# Fitting an antibody to the charged helices of a HEPN domain protein

A helical surface that mixes charges poses an awkward chemical problem, because a side chain that suits one neighbour may repel the next. This site, on a HEPN domain-containing protein from Flavobacteriaceae, set lysines and an arginine alongside an aspartate, several glutamines and a few hydrophobic residues. The binder was an antibody Fv.

Target sequence: MARKYLSQAKKELGKKEAFYIALEKALHNFLKAKLNIETSDISKEKITSLLEDRNIDAATINEFMEVLDDCDFARYTPTTNVMMQQEFDKAKQVITKIDKQL

Starting design: VH: QVQLQESGPGLVKPSQTLSLTCSFSGFSLSTSGVGVGWIRQPSGKGLEWLAHITSSDDKYYNPSLKSRLTISKDTSKNQVSLKITSVTAADTAVYFCARSLTLSLNLTDWGQGTLVTVSS VL: DIQMTQSTSSLSASVGDRVTITCRASQDDDIDVSWYQQKPGKAVKLLIYYDSHLQSGVPSRFSGSGSGTDYTLTISSLQQEDFATYFCLQDNGETATFGQGTKLEIK

Backbone model:
């Protein structure tokens, strides 16, 4: 289930800007599907609170928010193909953990 | 330069425990997302994935063999070990270790393999 | 537990041929597929990862495609050095399974 949200990001691996745009969109689409709330226009503090209200553990929330932060700041940092692969796998893992805790 | 080398007993008697060590250089298991897995190949047969261990000490096993397998790591020695209990002739194979750079099993670097024969 | 089936165990081809090797997963369970080349006396080599991405240092004549249950490795113009055994590997985040392998032989 987690990978259907990430299919576009998987296609864009290796293309830094396109990958992080697709990854961020995938994370918000996942939250919209699971929380029934549009999250692309709200603060990260509010997203954290929404996940806490659903009893998602703090470590998992931190992992998710780290991936979101990386999407915001990707164009300002040097990024390798291996780093994008690691981010993609981290996103798969954290989405799966959240889904299991909901 | 990344290198992995398997070592094992060569010959093991049935019912004993097979112990294998993967010694590697050019990378560390302290790096997030990195892992080492074990794969075997009986003579003239295909590859069979056995187990995988990550830098965070997450362990994954082939379900058909899980009760007989134990994977472990020693990060300071750059080693990963595999034990297979209660061996039979069916465990005769070349054993490989291989590295992944991410949590996905994209096995980028492989050792050359070590033959283990299970015989009386 | 996901099975990967490589229905062709052996394939004969000539230099210059387009070759296609197919793997089928027993179910669509959020898998990633990678492809490997094995030659006697050489370390196993990763060719394709995440279904379709070419590994660094692998010639561009190799390509991967597929989604869901059906995955394909293609060699667009076979070279002498491409005669080898090819394996797919699925990984679903918990376990992994190789296909049975396809031996590519000179016709």

The structures and all effects on binding were computational predictions, not measurements. Numbering is sequential along each chain rather than by an antibody scheme. Binder residues carry VH or VL, and unprefixed residues are the target's.

In the starting model, VH residues 101 to 104 of CDR-H3 ran along V82, Q85, Q86 and D89. VL Y50 lay against K10, L13, Q85 and F88, while the acidic CDR-L1 faced the target's N-terminus and nearby lysines. Each variant was made from, and compared with, the best design at that point, called the reference.

## CDR-L1 and CDR-L3

The VL D30->Y variant was predicted to be a much stronger binder than the starting design. The aspartate had hydrogen-bonded to the backbone of M1 and A2. The tyrosine instead lay against R3, K4, K10 and K92 and hydrogen-bonded to K10, while VL D28 picked up a salt bridge with K4. Aromatic rings sit well against the long stems of basic side chains, which may have helped in this setting. The variant became the reference.

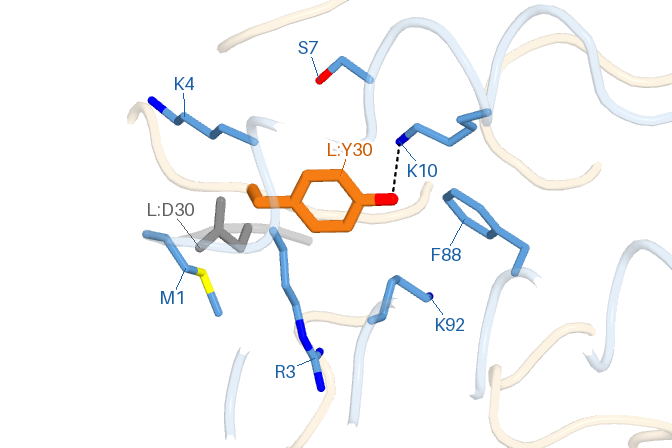
VL D30->Y near M1, R3, K4, K10 and K92, with the old side chain gray, the new one orange and target residues blue. Throughout, dashed lines are the polar contacts of just the one model drawn; a bond that most other predictions lack is treated as absent in the text.

With VL G93->L, the predicted affinity rose. The glycine had only grazed R3, whereas the leucine reached D89, K92 and Q93, and VL E94 gained a salt bridge with K100. A side chain here presumably covered helix surface that glycine had left open. The mutation was carried forward.

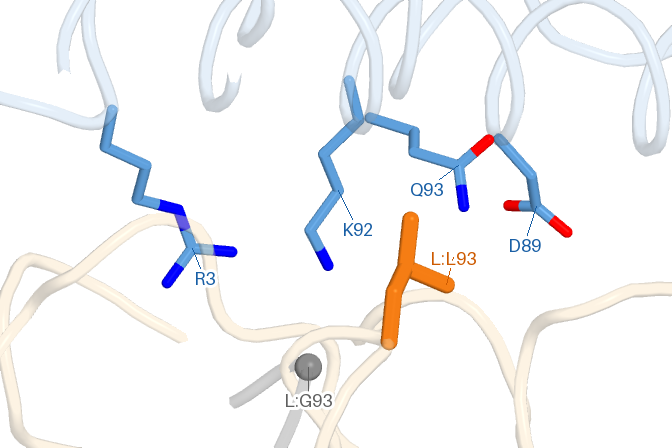
VL G93->L with R3, D89, K92 and Q93.

For VL Y30->F, the computed binding moved in neither direction to speak of. By now the tyrosine rested on A2, K92 and I95 and hydrogen-bonded to the backbone of A2. Phenylalanine gave up that bond but settled against A2, R3, L6 and K92, suggesting that the hydroxyl was dispensable. The reference kept its tyrosine.

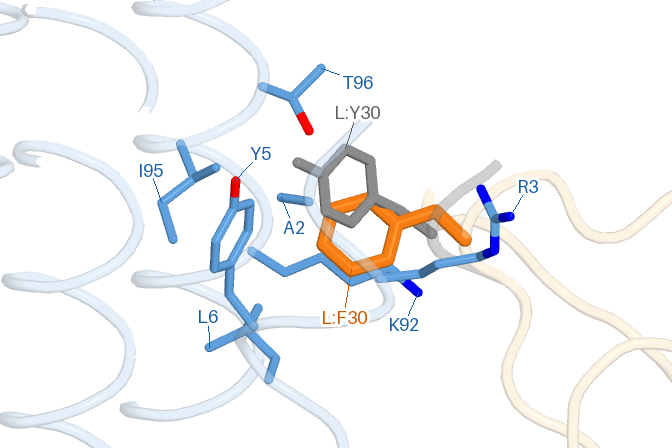
VL Y30->F among A2, R3, L6, K92 and I95.

## Around D89 and the target's N-terminus

With VH S104->D in place, predicted binding fell sharply. The serine had hydrogen-bonded to D89 through both its backbone and its side chain. The aspartate lost those bonds and put a negative charge beside D89, and VH T102 lost its own bond to that residue. A new salt bridge with K92 apparently could not offset the repulsion, and the serine stayed.

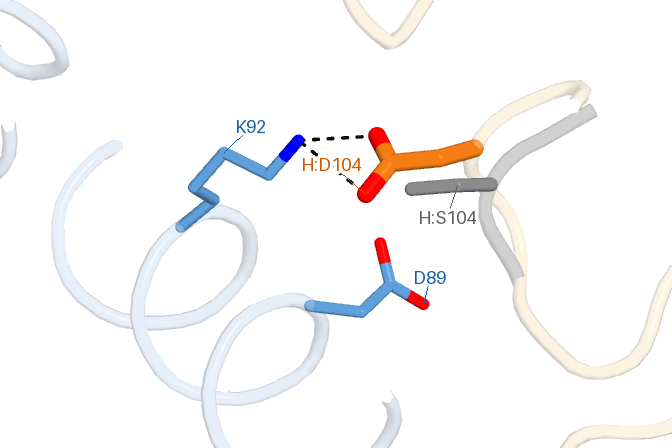
VH S104->D beside D89 and K92.

After VL D29->L, the complex was expected to form about as readily as before. Neither side chain made a lasting contact with the target, which probably explained why trading a charge for a hydrocarbon mattered so little. The reference was unchanged.

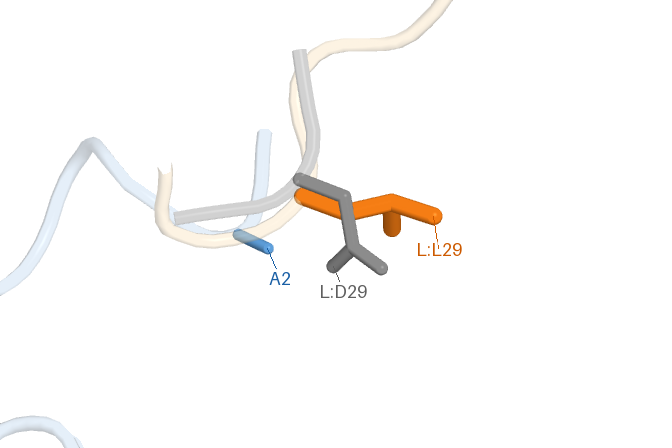
VL D29->L, shown with A2.

What VH T102->G/VL Y50->I did was greatly reduce predicted binding. The threonine had rested on Q85 and Q86, the tyrosine had spanned K10, L13, Q85 and F88, and each had hydrogen-bonded to D89. The variant could not be placed on the target with confidence, so there were no new contacts to read. The loss could not be divided between the mutations, and neither was kept.

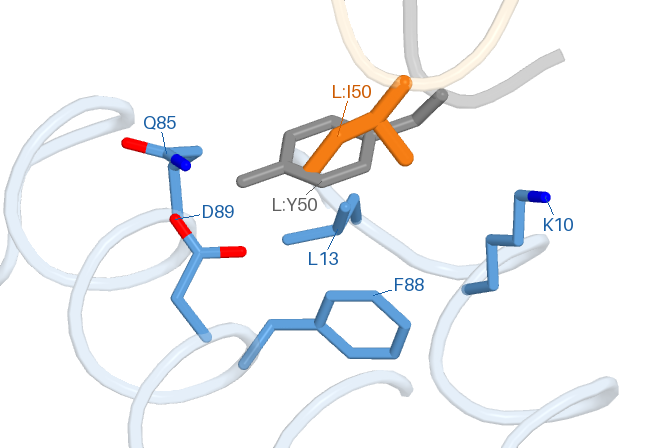
VL Y50->I with K10, L13, Q85, F88 and D89.

The VL Y30->D/VL D32->N variant was modelled as a stronger binder than the reference. Back at VL position 30, aspartate left the tyrosine's contact with I95 and hydrogen-bonded to the backbone of M1, A2 and R3, a natural arrangement for a carboxylate at the start of a helix. VL D32 had formed salt bridges with K10 and K92 but sat close to D89. Asparagine hydrogen-bonded to K10 without that like-charge conflict. Relief of the repulsion was a plausible contributor, though neither mutation was tested alone on this reference. Both were carried forward.

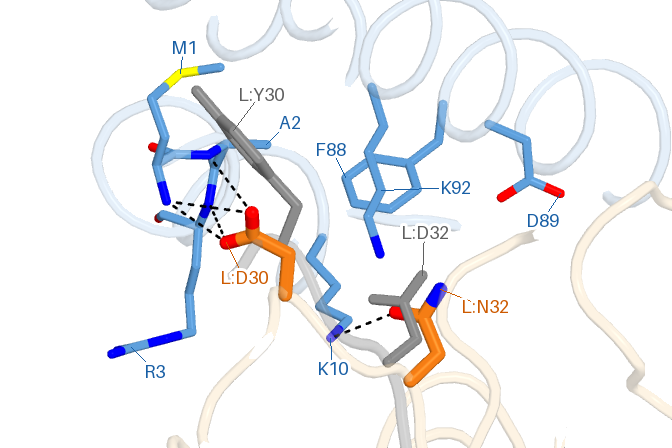
VL Y30->D/VL D32->N with M1, A2, R3, K10, D89 and K92.

## The surface between K10 and Q86

With VL Y50->G, the computed affinity dropped steeply. The tyrosine had lain across K10, L13, Q85, F88 and D89, hydrogen-bonding to D89 and the backbone of Q85. Glycine scarcely reached Q85, the binder shifted, and VH backbone bonds to Q86 and D89 disappeared. The ring seemed to hold both antibody chains in register, and it stayed.

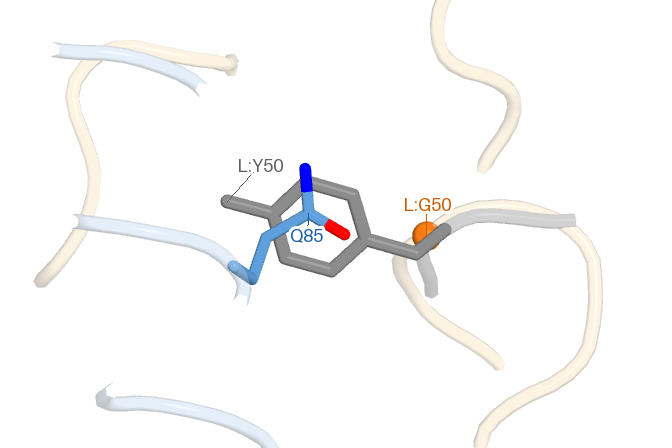
VL Y50->G near Q85, with the old binder laid onto the new pose.

VL I31->F left the direction of predicted binding essentially flat. This residue touched the target through its backbone, whose hydrogen bond moved from K10 to R3. VL D29 and VL Y71 also gained bonds to R3, while VL D51 lost its packing against K10. These exchanges seemed to cancel, and the mutation was not kept.

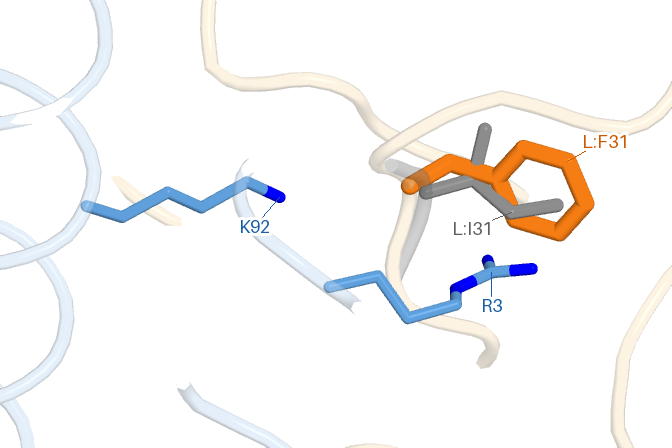
VL I31->F with R3 and K92.

With VL Y50->P in place, modelled binding fell far below the reference. Proline had neither the tyrosine's reach nor its hydroxyl, and only brushed Q85. VL D30 also lost its bonds to M1 and A2, and VH D58 came close to the like-charged E63. A small aliphatic ring was apparently no substitute, so the tyrosine remained.

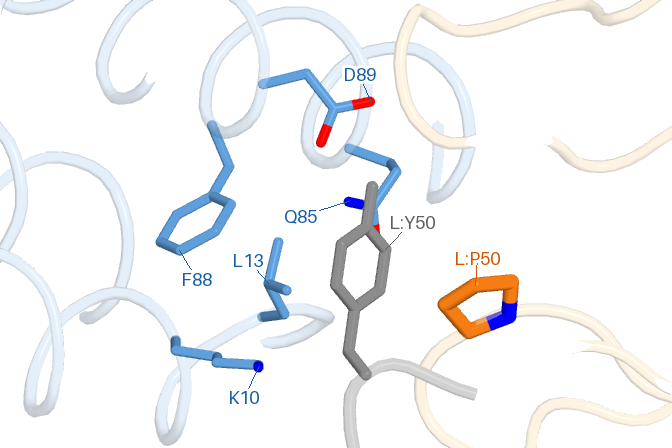
VL Y50->P with K10, L13, Q85, F88 and D89.

After VH T102->Y, the complex was predicted to form far less readily. Threonine had fitted against both Q85 and Q86, whereas tyrosine touched only Q86, and VL I31 and VL D51 lost contacts with K10. The ring may have been too bulky to let the rest of the Fv seat properly. The threonine was retained.

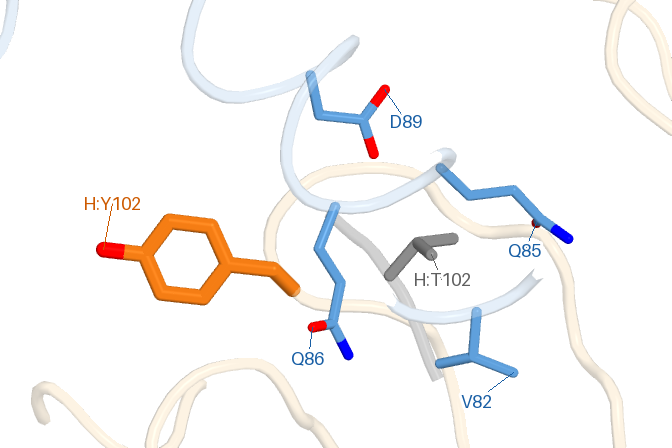
VH T102->Y with V82, Q85, Q86 and D89.

The effect of VH L103->F/VL N32->R was a large reduction in computed binding. The leucine had offered a backbone hydrogen bond to D89; phenylalanine lay against D89, K90 and Q93 and bonded to Q93 instead. Arginine exchanged the asparagine's bond to K10 for a salt bridge with D89, but came close to the positive K92. The binder shifted, and VH L101 lost its hold on V82 and Q86. Either bulk or charge could have been responsible, and neither mutation was kept.

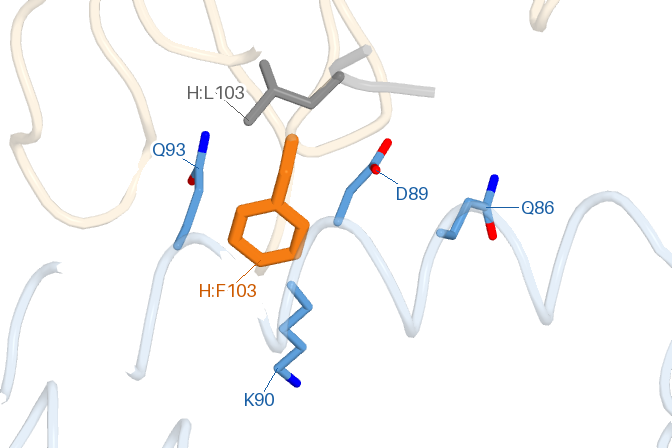
VH L103->F with Q86, D89, K90 and Q93.

The VL Y50->G/VL L93->I variant was predicted to be a much weaker binder. Glycine again gave up the tyrosine's broad contact and just skimmed Q85, while isoleucine touched D89 where leucine had rested on K92. The binder moved, and VL D30 lost its bonds to M1 and A2. Since the glycine alone had already caused a large loss, little could be inferred about the isoleucine. The reference stood.

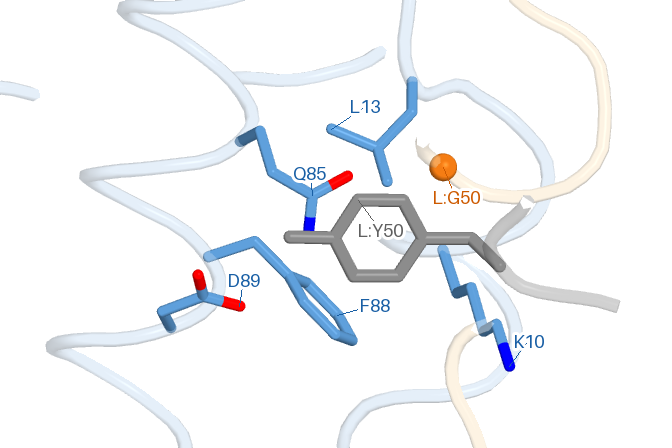
VL Y50->G with K10, L13, Q85, F88 and D89.

## CDR-H3 and the neighbouring VL loops

With VH S104->A, the predicted affinity stayed about where it was. Alanine lost the serine's side-chain bond to D89 but preserved the backbone one. The hydroxyl therefore looked optional, which suggested that the earlier aspartate had suffered from its charge or its disruption of the backbone bond. The reference kept serine.

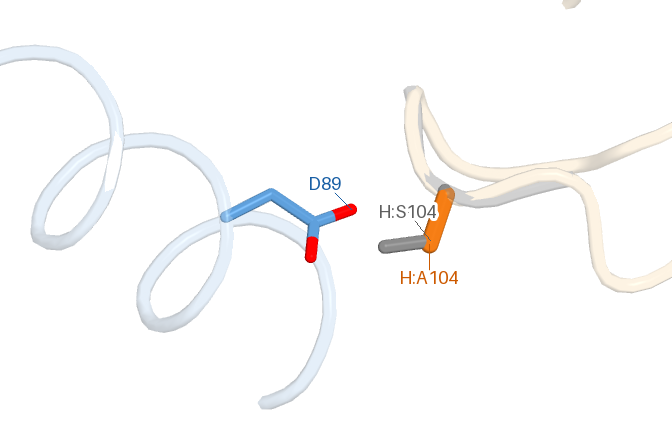
VH S104->A beside D89.

For VH L103->I/VL D30->Y, computed binding went steeply downward. Isoleucine preserved the backbone bond to D89 and added packing against D89 and Q93. Tyrosine lay against A2, R3 and K92 but gave up the aspartate's bonds to the N-terminal backbone. The same tyrosine mutation had helped the starting design, so either its value depended on its neighbours or the branched isoleucine was costly. The contacts did not settle which, and both were dropped.

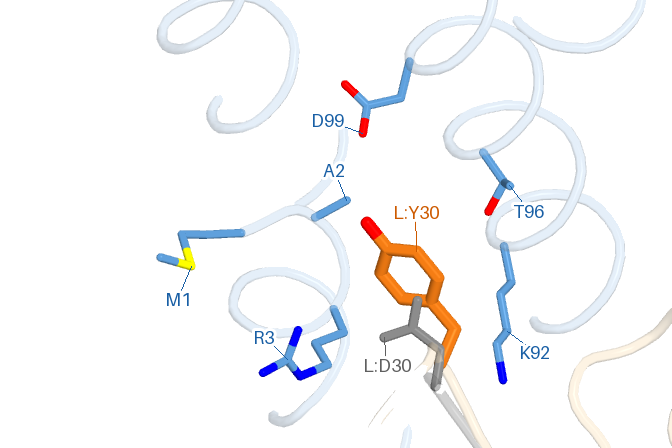
VL D30->Y with M1, A2, R3 and K92.

With VL Y50->N in place, predicted binding fell heavily. Asparagine hydrogen-bonded to Q85 but replaced none of the ring's packing or its bond to D89. Polarity without a broad surface was seemingly not enough, and the tyrosine stayed.

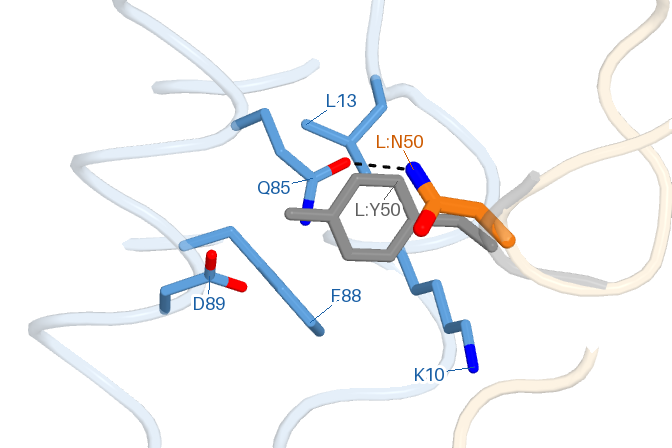
VL Y50->N with K10, L13, Q85, F88 and D89.

After VH T102->Q, the complex was expected to form much less readily. Glutamine lay against Q85 and Q86 just as threonine had, although VL N32 lost its bond to K10. These contacts did not explain so large a loss. Together with the tyrosine result, it hinted that this position needed a compact side chain, and threonine remained.

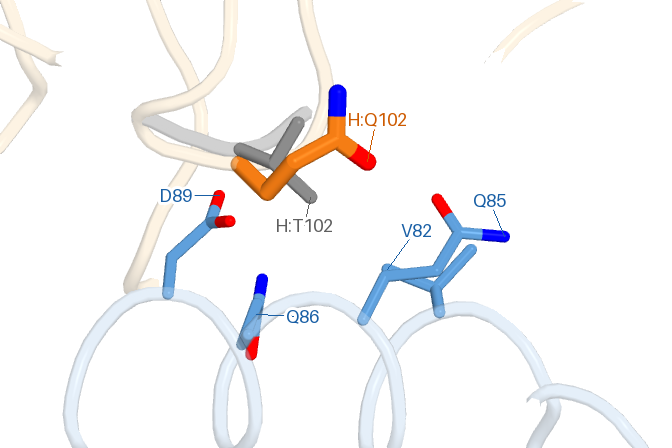
VH T102->Q with V82, Q85, Q86 and D89.

What VL D30->L did was reduce modelled binding. Leucine traded the aspartate's N-terminal hydrogen bonds for packing against A2, R3, L6, K10 and F88. The binder shifted, and VH S32 and VH L101 lost their bonds to Q86. The local packing may have come at the expense of the heavy chain's fit, and the mutation was not kept.

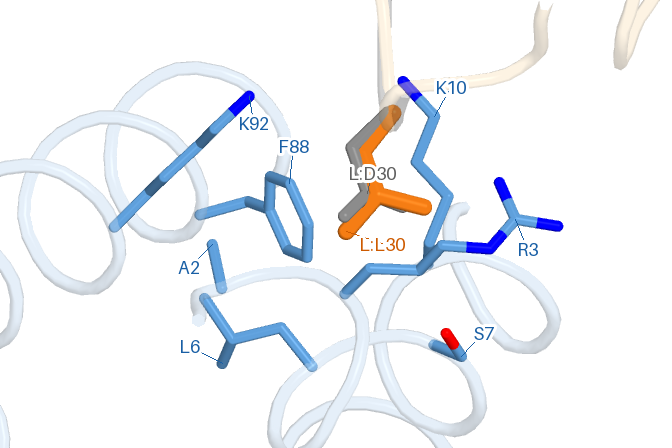
VL D30->L with A2, R3, L6, K10, F88 and K92, the old binder laid onto the new pose.

## What the target asked of a binder

The best design was the reference reached with VL Y30->D/VL D32->N. Because VL position 30 had returned to aspartate, it differed from the start only by VL D32->N/VL G93->L. It was predicted to bind far better than the starting design, with a confidently modelled interface.

Final design: VH: QVQLQESGPGLVKPSQTLSLTCSFSGFSLSTSGVGVGWIRQPSGKGLEWLAHITSSDDKYYNPSLKSRLTISKDTSKNQVSLKITSVTAADTAVYFCARSLTLSLNLTDWGQGTLVTVSS VL: DIQMTQSTSSLSASVGDRVTITCRASQDDDINVSWYQQKPGKAVKLLIYYDSHLQSGVPSRFSGSGSGTDYTLTISSLQQEDFATYFCLQDNLETATFGQGTKLEIK

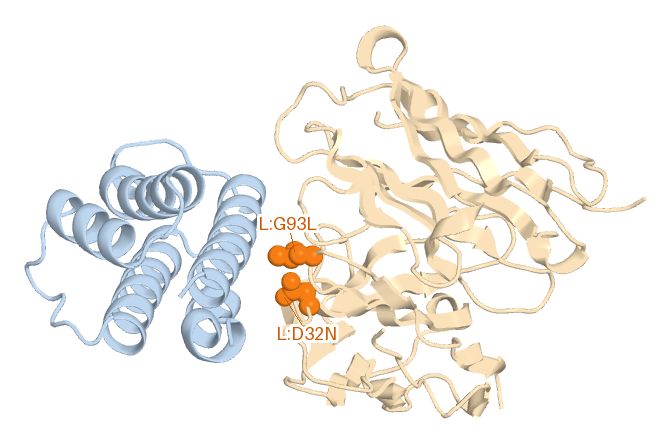
The whole final complex, with the target pale blue, the binder pale orange and the side chains that differ from the start as orange spheres.

The predictions favored a tyrosine at VL 50, bridging K10 and L13 to Q85, F88 and D89. VL Y49, VL D51 and VL H53 made supporting contacts but were never varied. In CDR-H3 they favored a compact threonine at VH 102 and a small neutral residue at VH 104, with the backbone of VH L103 and VH S104 bonded to D89 and VH L101 resting on V82. Leucine at VL 93, against K92, was preferred to glycine.

In CDR-L1, the favored pairing was a neutral asparagine at VL 32, bonded to K10, with an aspartate at VL 30 holding the target's N-terminal backbone. Aromatic residues at VL 30 had served in the earlier designs, while VL 29 and VL 31 tolerated the changes tried.

The predictions argued against shrinking VL Y50, enlarging VH T102 or putting leucine at VL 30. They also suggested keeping charged side chains out from between D89 and K92, where a salt bridge to one repeatedly came with a like charge next to the other.